The starting design is a nanobody against a DUF2299 domain-containing protein from Methanobrevibacter. Its CDR3 lies across the target's strands, while CDR2 meets the neighbouring loops.

Target: MTIEQDVKNWLADEGVFREKAADENADFHFVIEFPKDNVMDVVKPKEKDVIVIGCATQVAPEHISLMQNASPQEKNKFLFDVSTNLNLFLVDYELKVDQDILQQYVVTDNIYEDGLTKDALFKTIKRVFKAKLHCIMLLNYDFGNLNNNNSKPHNENSMFV

Starting design: QVQLQESGGGLVQAGGSLRLTCALSERSSSIEALGWFRQPPGKEREFVASLRWSDGSTHYTDSVKGRFTISRDNAENTLYLQMNSLKTEDTAVYYCAASLFPFFSYSLYYLYWGQGTQVTVSS

Numbering runs sequentially along each chain, not by an antibody scheme. All structures and binding effects here are computed predictions, and none is an experimental finding.

In the binder's CDR3, Phe101, Pro102, Phe103, Tyr109 and Leu111 cover strand residues, and Tyr109 and Tyr112 hydrogen bond to target Asp41 and Glu94, respectively. Binder Ser50, Ser57 and His59 hold the target loop from Ala22 to Asn25, where framework Lys65 adds a salt bridge to target Glu24. Each trial makes swaps in the binder, working from the template, the best design so far. Only swaps that improve on it are carried forward.

Trial 1 is Phe101Trp + Phe103Leu + Tyr112Thr. Phe101 rests on target Glu94, Val106 and Thr108, Phe103 on target Asp41, Val43, Val52 and Gly54, and Tyr112 hydrogen bonds to target Glu94. This binder is predicted to engage the target far less tightly than the template does. No reliable pose emerges. Enlarging one ring and removing two may spoil the fit to the strands.

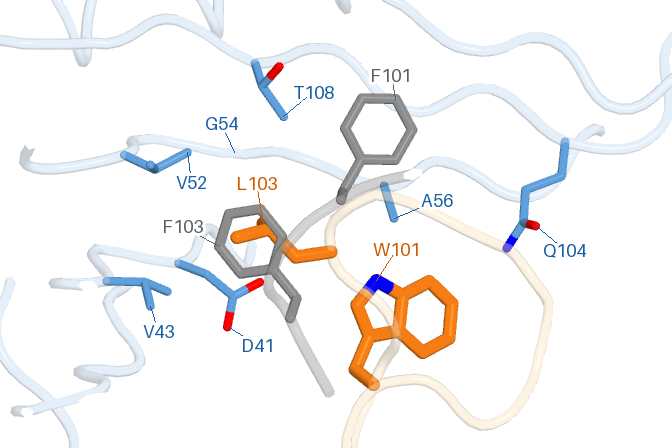
Phe103Leu and Phe101Trp near target Asp41, Val43, Val52 and Thr108, with old side chains gray, new ones orange and target residues blue. Dashes in these pictures mark polar contacts in a single prediction; a bond that most other predictions lack is treated as absent in the text.

Trial 2, Phe101Leu + Tyr109Ser + Leu111Tyr, also alters the ring over target Val106 and Thr108. Tyr109 lies along target Gly54 to Ala56, hydrogen bonding to that strand's backbone and to Asp41, while Leu111 sits against target Glu94, Lys96, Gln104 and Val106. The variant plausibly binds much worse, by prediction, and its placement is uncertain. Serine keeps a hydroxyl but probably lacks the reach to replace tyrosine.

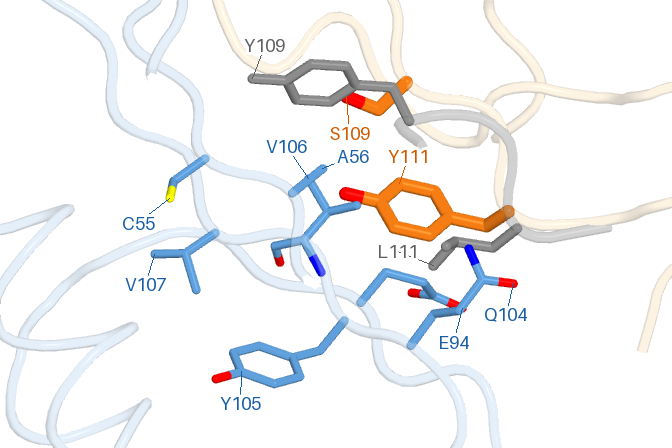
Tyr109Ser and Leu111Tyr, overlaid on the earlier pose, near target Cys55, Ala56, Glu94 and Val106.

Trial 3 makes Ser57Gly + Tyr109Ser + Leu111Ser. Ser57 hydrogen bonds to target Asn25, and the other two flank target Val106. The modelled hold on the target loosens sharply, with no dependable pose. Two serines would leave much of the nonpolar strand surface uncovered.

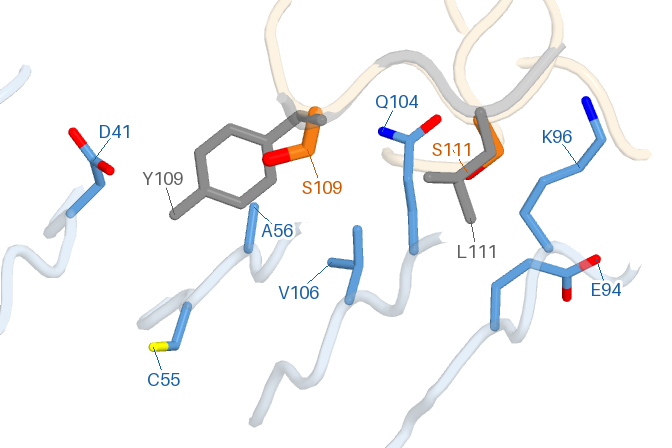
Tyr109Ser and Leu111Ser, overlaid on the earlier pose, near target Asp41, Ala56, Lys96 and Val106.

Trial 4 is Arg52Glu + Phe103His + Tyr109Leu. Arg52 hydrogen bonds to the backbone of target Lys46, and both rings touch target Asp41 and Gly54. The prediction places it far below the template and cannot position it with confidence. Glutamate cannot donate arginine's hydrogen bond, leucine has no hydroxyl, and histidine is more polar than phenylalanine, so any of the three could be responsible.

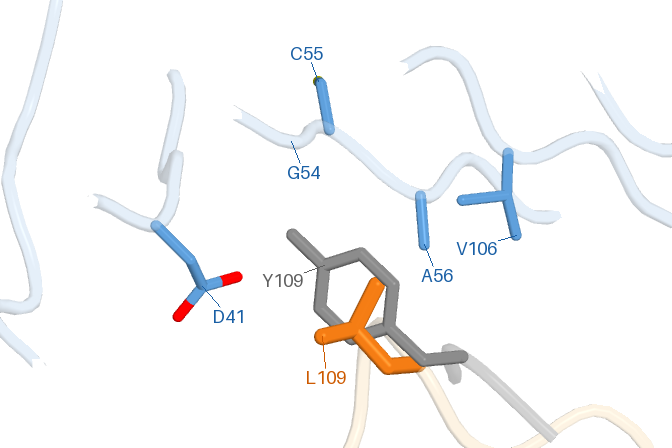
Tyr109Leu near target Asp41, Gly54, Cys55, Ala56 and Val106.

Trial 5, Phe101Ile + Tyr109Trp + Leu111Trp, changes three residues that all touch target Val106. Predicted binding appears greatly diminished, and no clear pose is found. All three stay hydrophobic, which suggests that shape matters too: two tryptophans may crowd this patch.

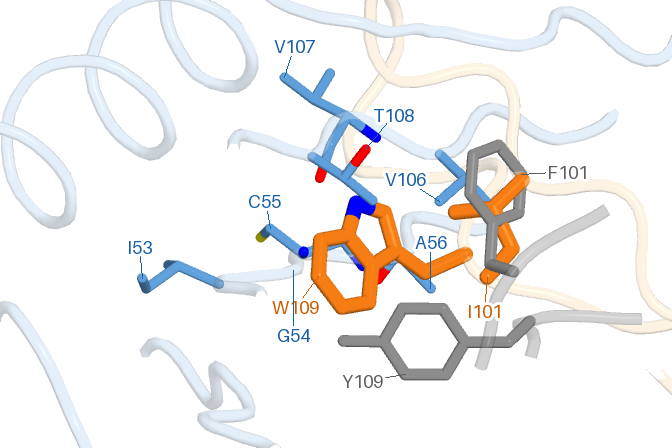
Tyr109Trp and Phe101Ile, overlaid on the earlier pose, near target Gly54, Ala56, Val106 and Thr108.

Trial 6 is Ser57Asp + Tyr109His + Leu111Asn, at the binder's contacts with target Asn25, Asp41 and Lys96, respectively. It is expected to engage the target much less tightly than the template, and lacks a trustworthy pose. Histidine is shorter than tyrosine, asparagine gives up leucine's nonpolar surface, and aspartate brings negative charge toward an acidic loop.

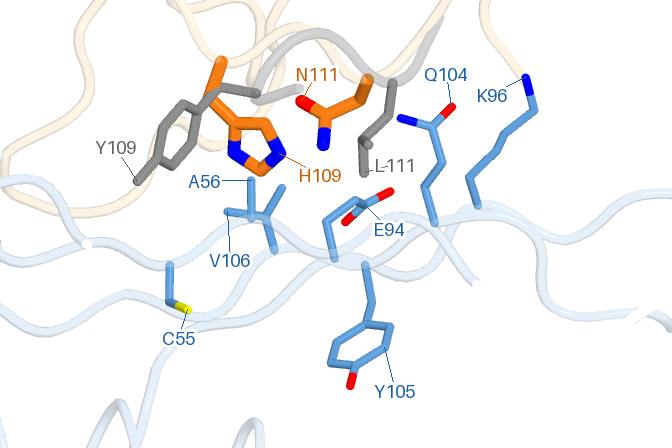
Tyr109His and Leu111Asn, overlaid on the earlier pose, near target Cys55, Ala56, Glu94 and Lys96.

Trial 7 makes Pro102Ala + Ser105Gly + Leu111Val. Pro102 nestles against target Val43, Pro45 and Val52, Ser105 grazes target Ala22 and Asp23, and Leu111 spans target Glu94 to Val106 across the sheet. The model suggests far worse binding, without a settled pose. Losing a proline and adding a glycine may make CDR3 floppier, and valine may fall short of the surface leucine covers.

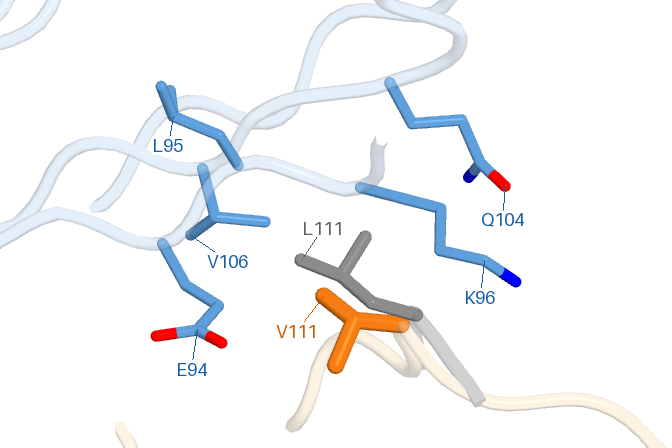
Leu111Val, overlaid on the earlier pose, near target Glu94, Lys96, Gln104 and Val106.

Trial 8 is Pro102Glu + Phe104Tyr + Tyr106Arg. Pro102 touches target Val43, Pro45 and Val52, Phe104 lies on target Asp23 and Asn25, and Tyr106 on target His29, Val31 and Asp41. The predicted hold tightens, and this becomes the template. Glu102 keeps target Pro45 and forms a salt bridge with Lys48, while Arg106 keeps target His29 and forms one with Asp41. Tyr104 retains the old ring's partners. Elsewhere, binder Tyr112 gains contact with target Lys96, and binder Ser50 loses its hydrogen bond to target Asn25. The matched charges are the likeliest source of the gain, though no swap is tested alone.

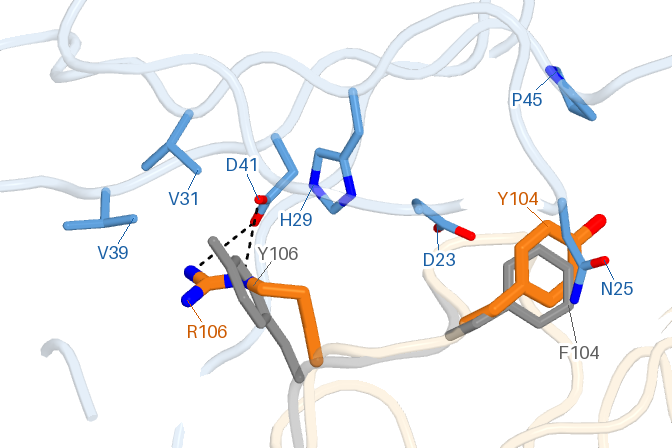
Tyr106Arg and Phe104Tyr near target Asp23, Asn25, His29 and Asp41.

Trial 9 makes Thr58Ser + Tyr104Phe + Tyr112Ala. Thr58 only brushes target Glu24 and Asn25, Tyr104 lies on target Asp23 and Asn25, and Tyr112 contacts target Glu94 and Lys96. The variant is predicted to fall far below the template, with no reliable pose. Since the starting design accommodates Phe104, losing the ring and hydrogen bond of Tyr112 is the stronger suspect.

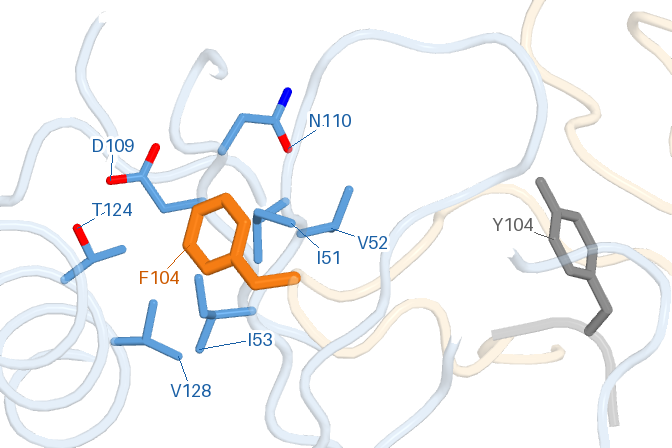
Tyr104Phe, overlaid on the earlier pose, with target Ile51, Val52, Ile53 and Asp109 drawn.

Trial 10 is Ser30Asp + Ser105Val + Ser107Glu. Ser105 grazes target Ala22 and Asp23, and the other two serines have no lasting target contact. Modelled binding appears enhanced, and these swaps join the template. Val105 now rests against target Asp23, and binder Ser57 gains a backbone hydrogen bond to target Asn25. Valine may fill a small gap beside this loop. Asp30 and Glu107 make no steady contact, so the interface does not explain any part they play.

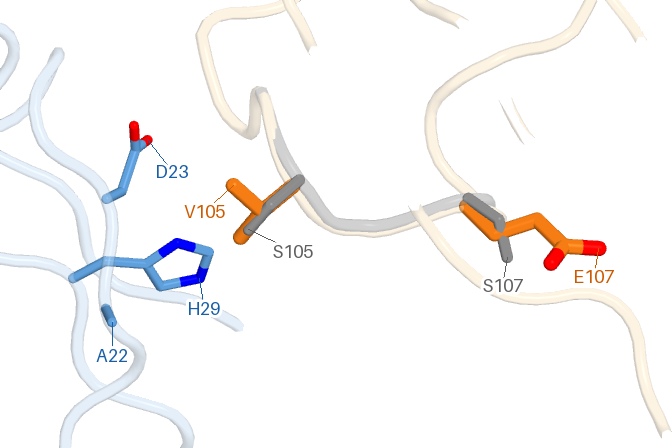
Ser105Val and Ser107Glu near target Ala22, Asp23 and His29.

Trial 11 makes Arg52Lys + Arg106Trp + Leu108Asn. Arg52 holds target Lys46, Arg106 pairs with target Asp41, and Leu108 skims target Ala56, Gln58, Gln104 and Val106. This binder is predicted to engage far less tightly than the template. Lys52 keeps the backbone hydrogen bond, and Asn108 remains peripheral. Trp106 touches target Ala21, His29 and Val31 and hydrogen bonds to His29 and Asp41, but the salt bridge is gone. Binder Phe103 also loses contact with target His29. The new contacts apparently fail to make up for these losses.

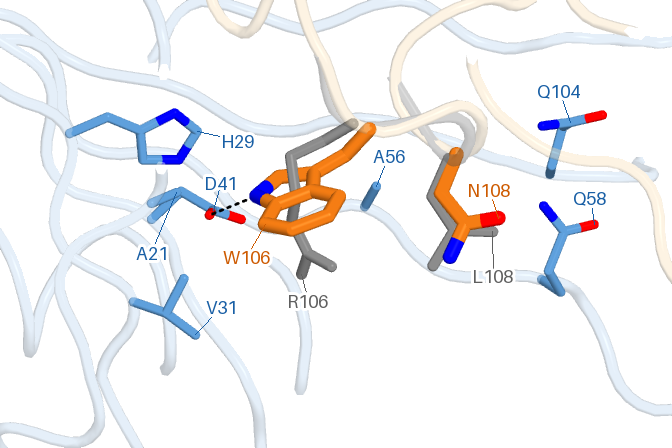
Arg106Trp and Leu108Asn near target His29, Val31, Asp41 and Gln58.

Trial 12 is Ser50Phe + Phe101Leu + Tyr104Asn. Ser50 hardly reaches target Asn25, Phe101 covers target Glu94, Val106 and Thr108, and Tyr104 lies on target Asp23 and Asn25. The computed result points to much worse binding. Phe50 does settle on target Asn25, but Leu101 and Asn104 make only glancing contacts, probably because they are too small. Binder Ser57 and His59 each lose a hydrogen bond to the loop, binder Glu32 loses a salt bridge with target Lys48, and binder Asp62 comes close to the like-charged target Glu24.

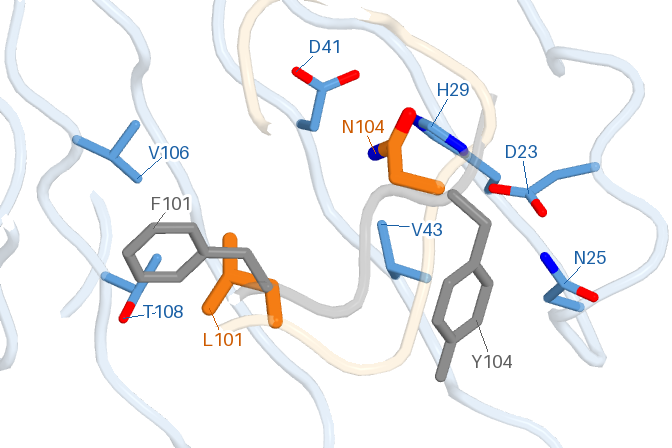
Phe101Leu and Tyr104Asn near target Asp23, Asn25, Val106 and Thr108.

Trial 13 makes Phe103Glu + Arg106Phe + Tyr112Ala. Phe103 now spans target His29, Asp41, Val43 and Val52 to Gly54, Arg106 pairs with target Asp41, and Tyr112 bonds to target Glu94. The predicted hold loosens greatly, leaving the pose uncertain. A likely difficulty is that Glu103 would sit on nonpolar residues beside target Asp41, just as the compensating arginine disappears.

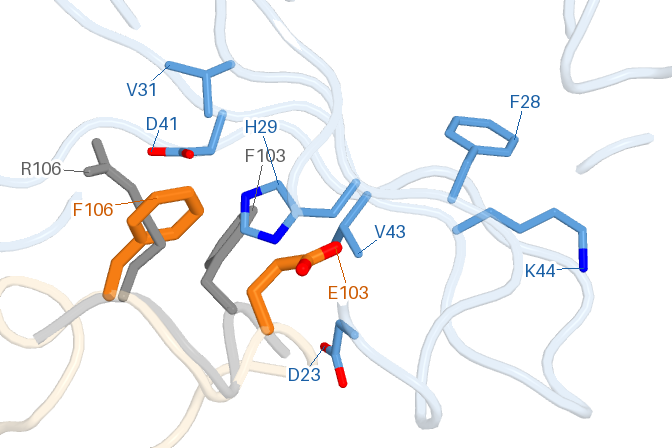
Phe103Glu and Arg106Phe, overlaid on the earlier pose, near target His29, Val31, Asp41 and Val43.

Trial 14, Phe103Arg + Tyr109Lys + Leu111Asn, replaces both rings over target Asp41 and Gly54 and the leucine against target Val106. Modelling puts it far below the template and finds no convincing pose. Positive charge near target Asp41 does not seem sufficient when the nonpolar cover of the strands is lost.

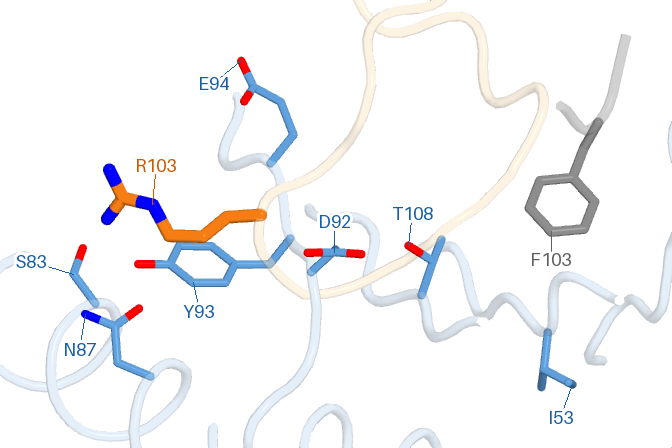
Phe103Arg, overlaid on the earlier pose, with target Ile53, Tyr93, Glu94 and Thr108 drawn.

Trial 15 is Glu32Trp + Arg52Asn + Val105Met. Glu32 pairs with target Lys48, Arg52 holds target Lys46, and Val105 rests on target Asp23. Binding appears strongly diminished in the prediction. Trp32 lies against target Pro45 and Lys48 without a salt bridge, Asn52 has no steady partner, and Met105 only skims the acidic loop. Binder Ser57 and His59 each lose a hydrogen bond there too. The binder seems to lose its grip on both target loops at once.

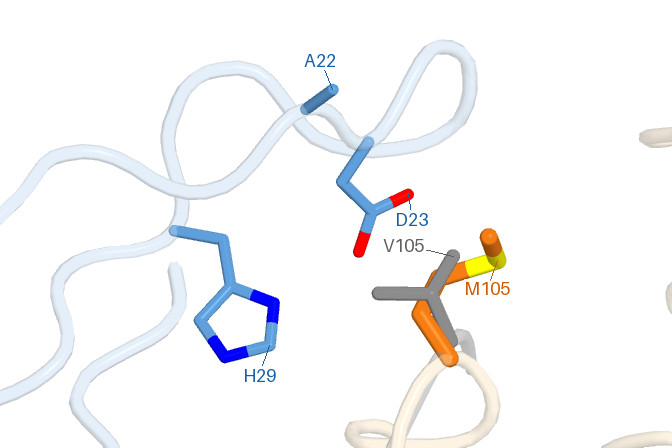
Val105Met near target Ala22, Asp23 and His29.

Trial 16 makes Arg52Tyr + Thr58Ser + Tyr109Glu. Arg52 bonds to the backbone of target Lys46, Thr58 brushes target Glu24 and Asn25, and Tyr109 bonds to target Asp41, Gly54 and Cys55. The variant is expected to engage much less tightly than the template, and has no dependable pose. Glu109 would remove the ring and probably repel target Asp41.

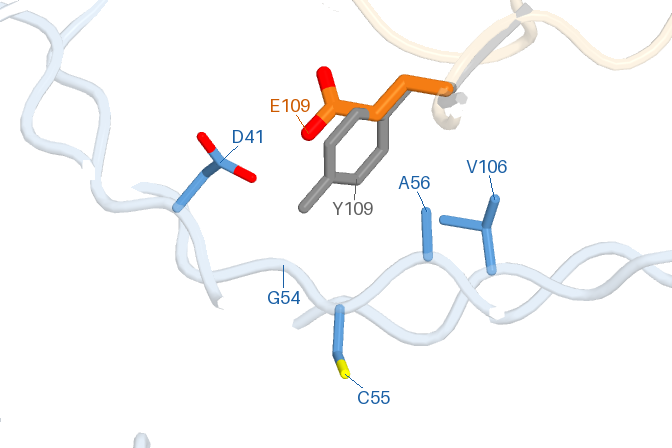
Tyr109Glu, overlaid on the earlier pose, near target Asp41, Gly54, Cys55 and Ala56.

Trial 17 is Glu102Gly + Phe103Met + Arg106Thr. Glu102 and Arg106 pair with target Lys48 and Asp41, and Phe103 covers the patch around target Val43 and Val52. The prediction indicates far worse binding. Gly102 and Thr106 scarcely reach the target, so both salt bridges vanish. Met103 keeps target Asp41, Val43 and Val52 but not His29, Ile53 or Gly54. Lost charge pairing and thinner packing probably both contribute.

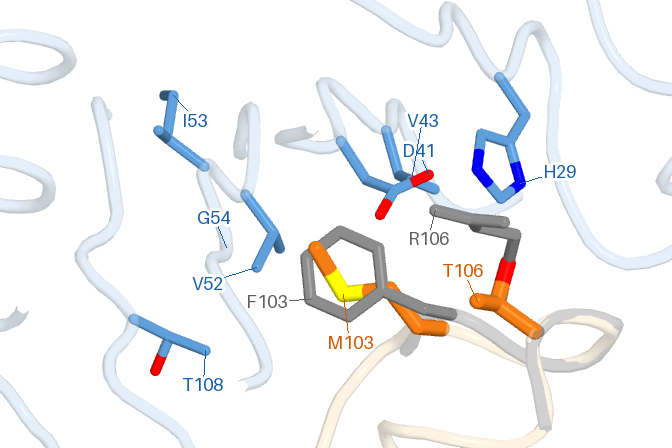
Phe103Met and Arg106Thr near target His29, Asp41, Val43 and Val52.

The best design is the template from trial 10, carrying Ser30Asp + Pro102Glu + Phe104Tyr + Ser105Val + Tyr106Arg + Ser107Glu. It is predicted to bind far better than the starting design, with a confidently modelled interface.

Final design: QVQLQESGGGLVQAGGSLRLTCALSERSSDIEALGWFRQPPGKEREFVASLRWSDGSTHYTDSVKGRFTISRDNAENTLYLQMNSLKTEDTAVYYCAASLFEFYVRELYYLYWGQGTQVTVSS

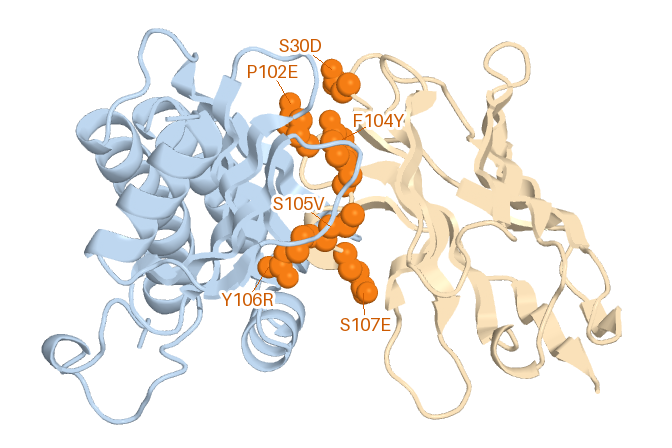
The final complex, with the target pale blue, the binder pale orange and the side chains that differ from the start as orange spheres.

The predictions favor a binder that covers the target's strands with well-fitted, largely nonpolar side chains. That means Phe101 over target Val106 and Thr108, Phe103 over target Val43 and Val52, and Leu111 beside target Lys96. It also means tyrosines at 109 and 112, which combine packing with hydrogen bonds to target Asp41 and Glu94. Every variant that alters one of these five is predicted to be much worse, although the swaps always come in groups and no position is shown individually to be essential.

Around that core, the predictions favor complementary charge: binder Glu32 and Glu102 at target Lys48, binder Arg106 at target Asp41, and binder Lys65 at target Glu24. They also favor keeping binder Arg52 on the backbone of target Lys46, and holding the target's acidic loop with binder Ser57, His59, a ring at 104 and a compact valine at 105. They argue against shrinking, enlarging or charging the core side chains, placing acids beside target Asp41 or Glu24, and trading a salt bridge for bulk.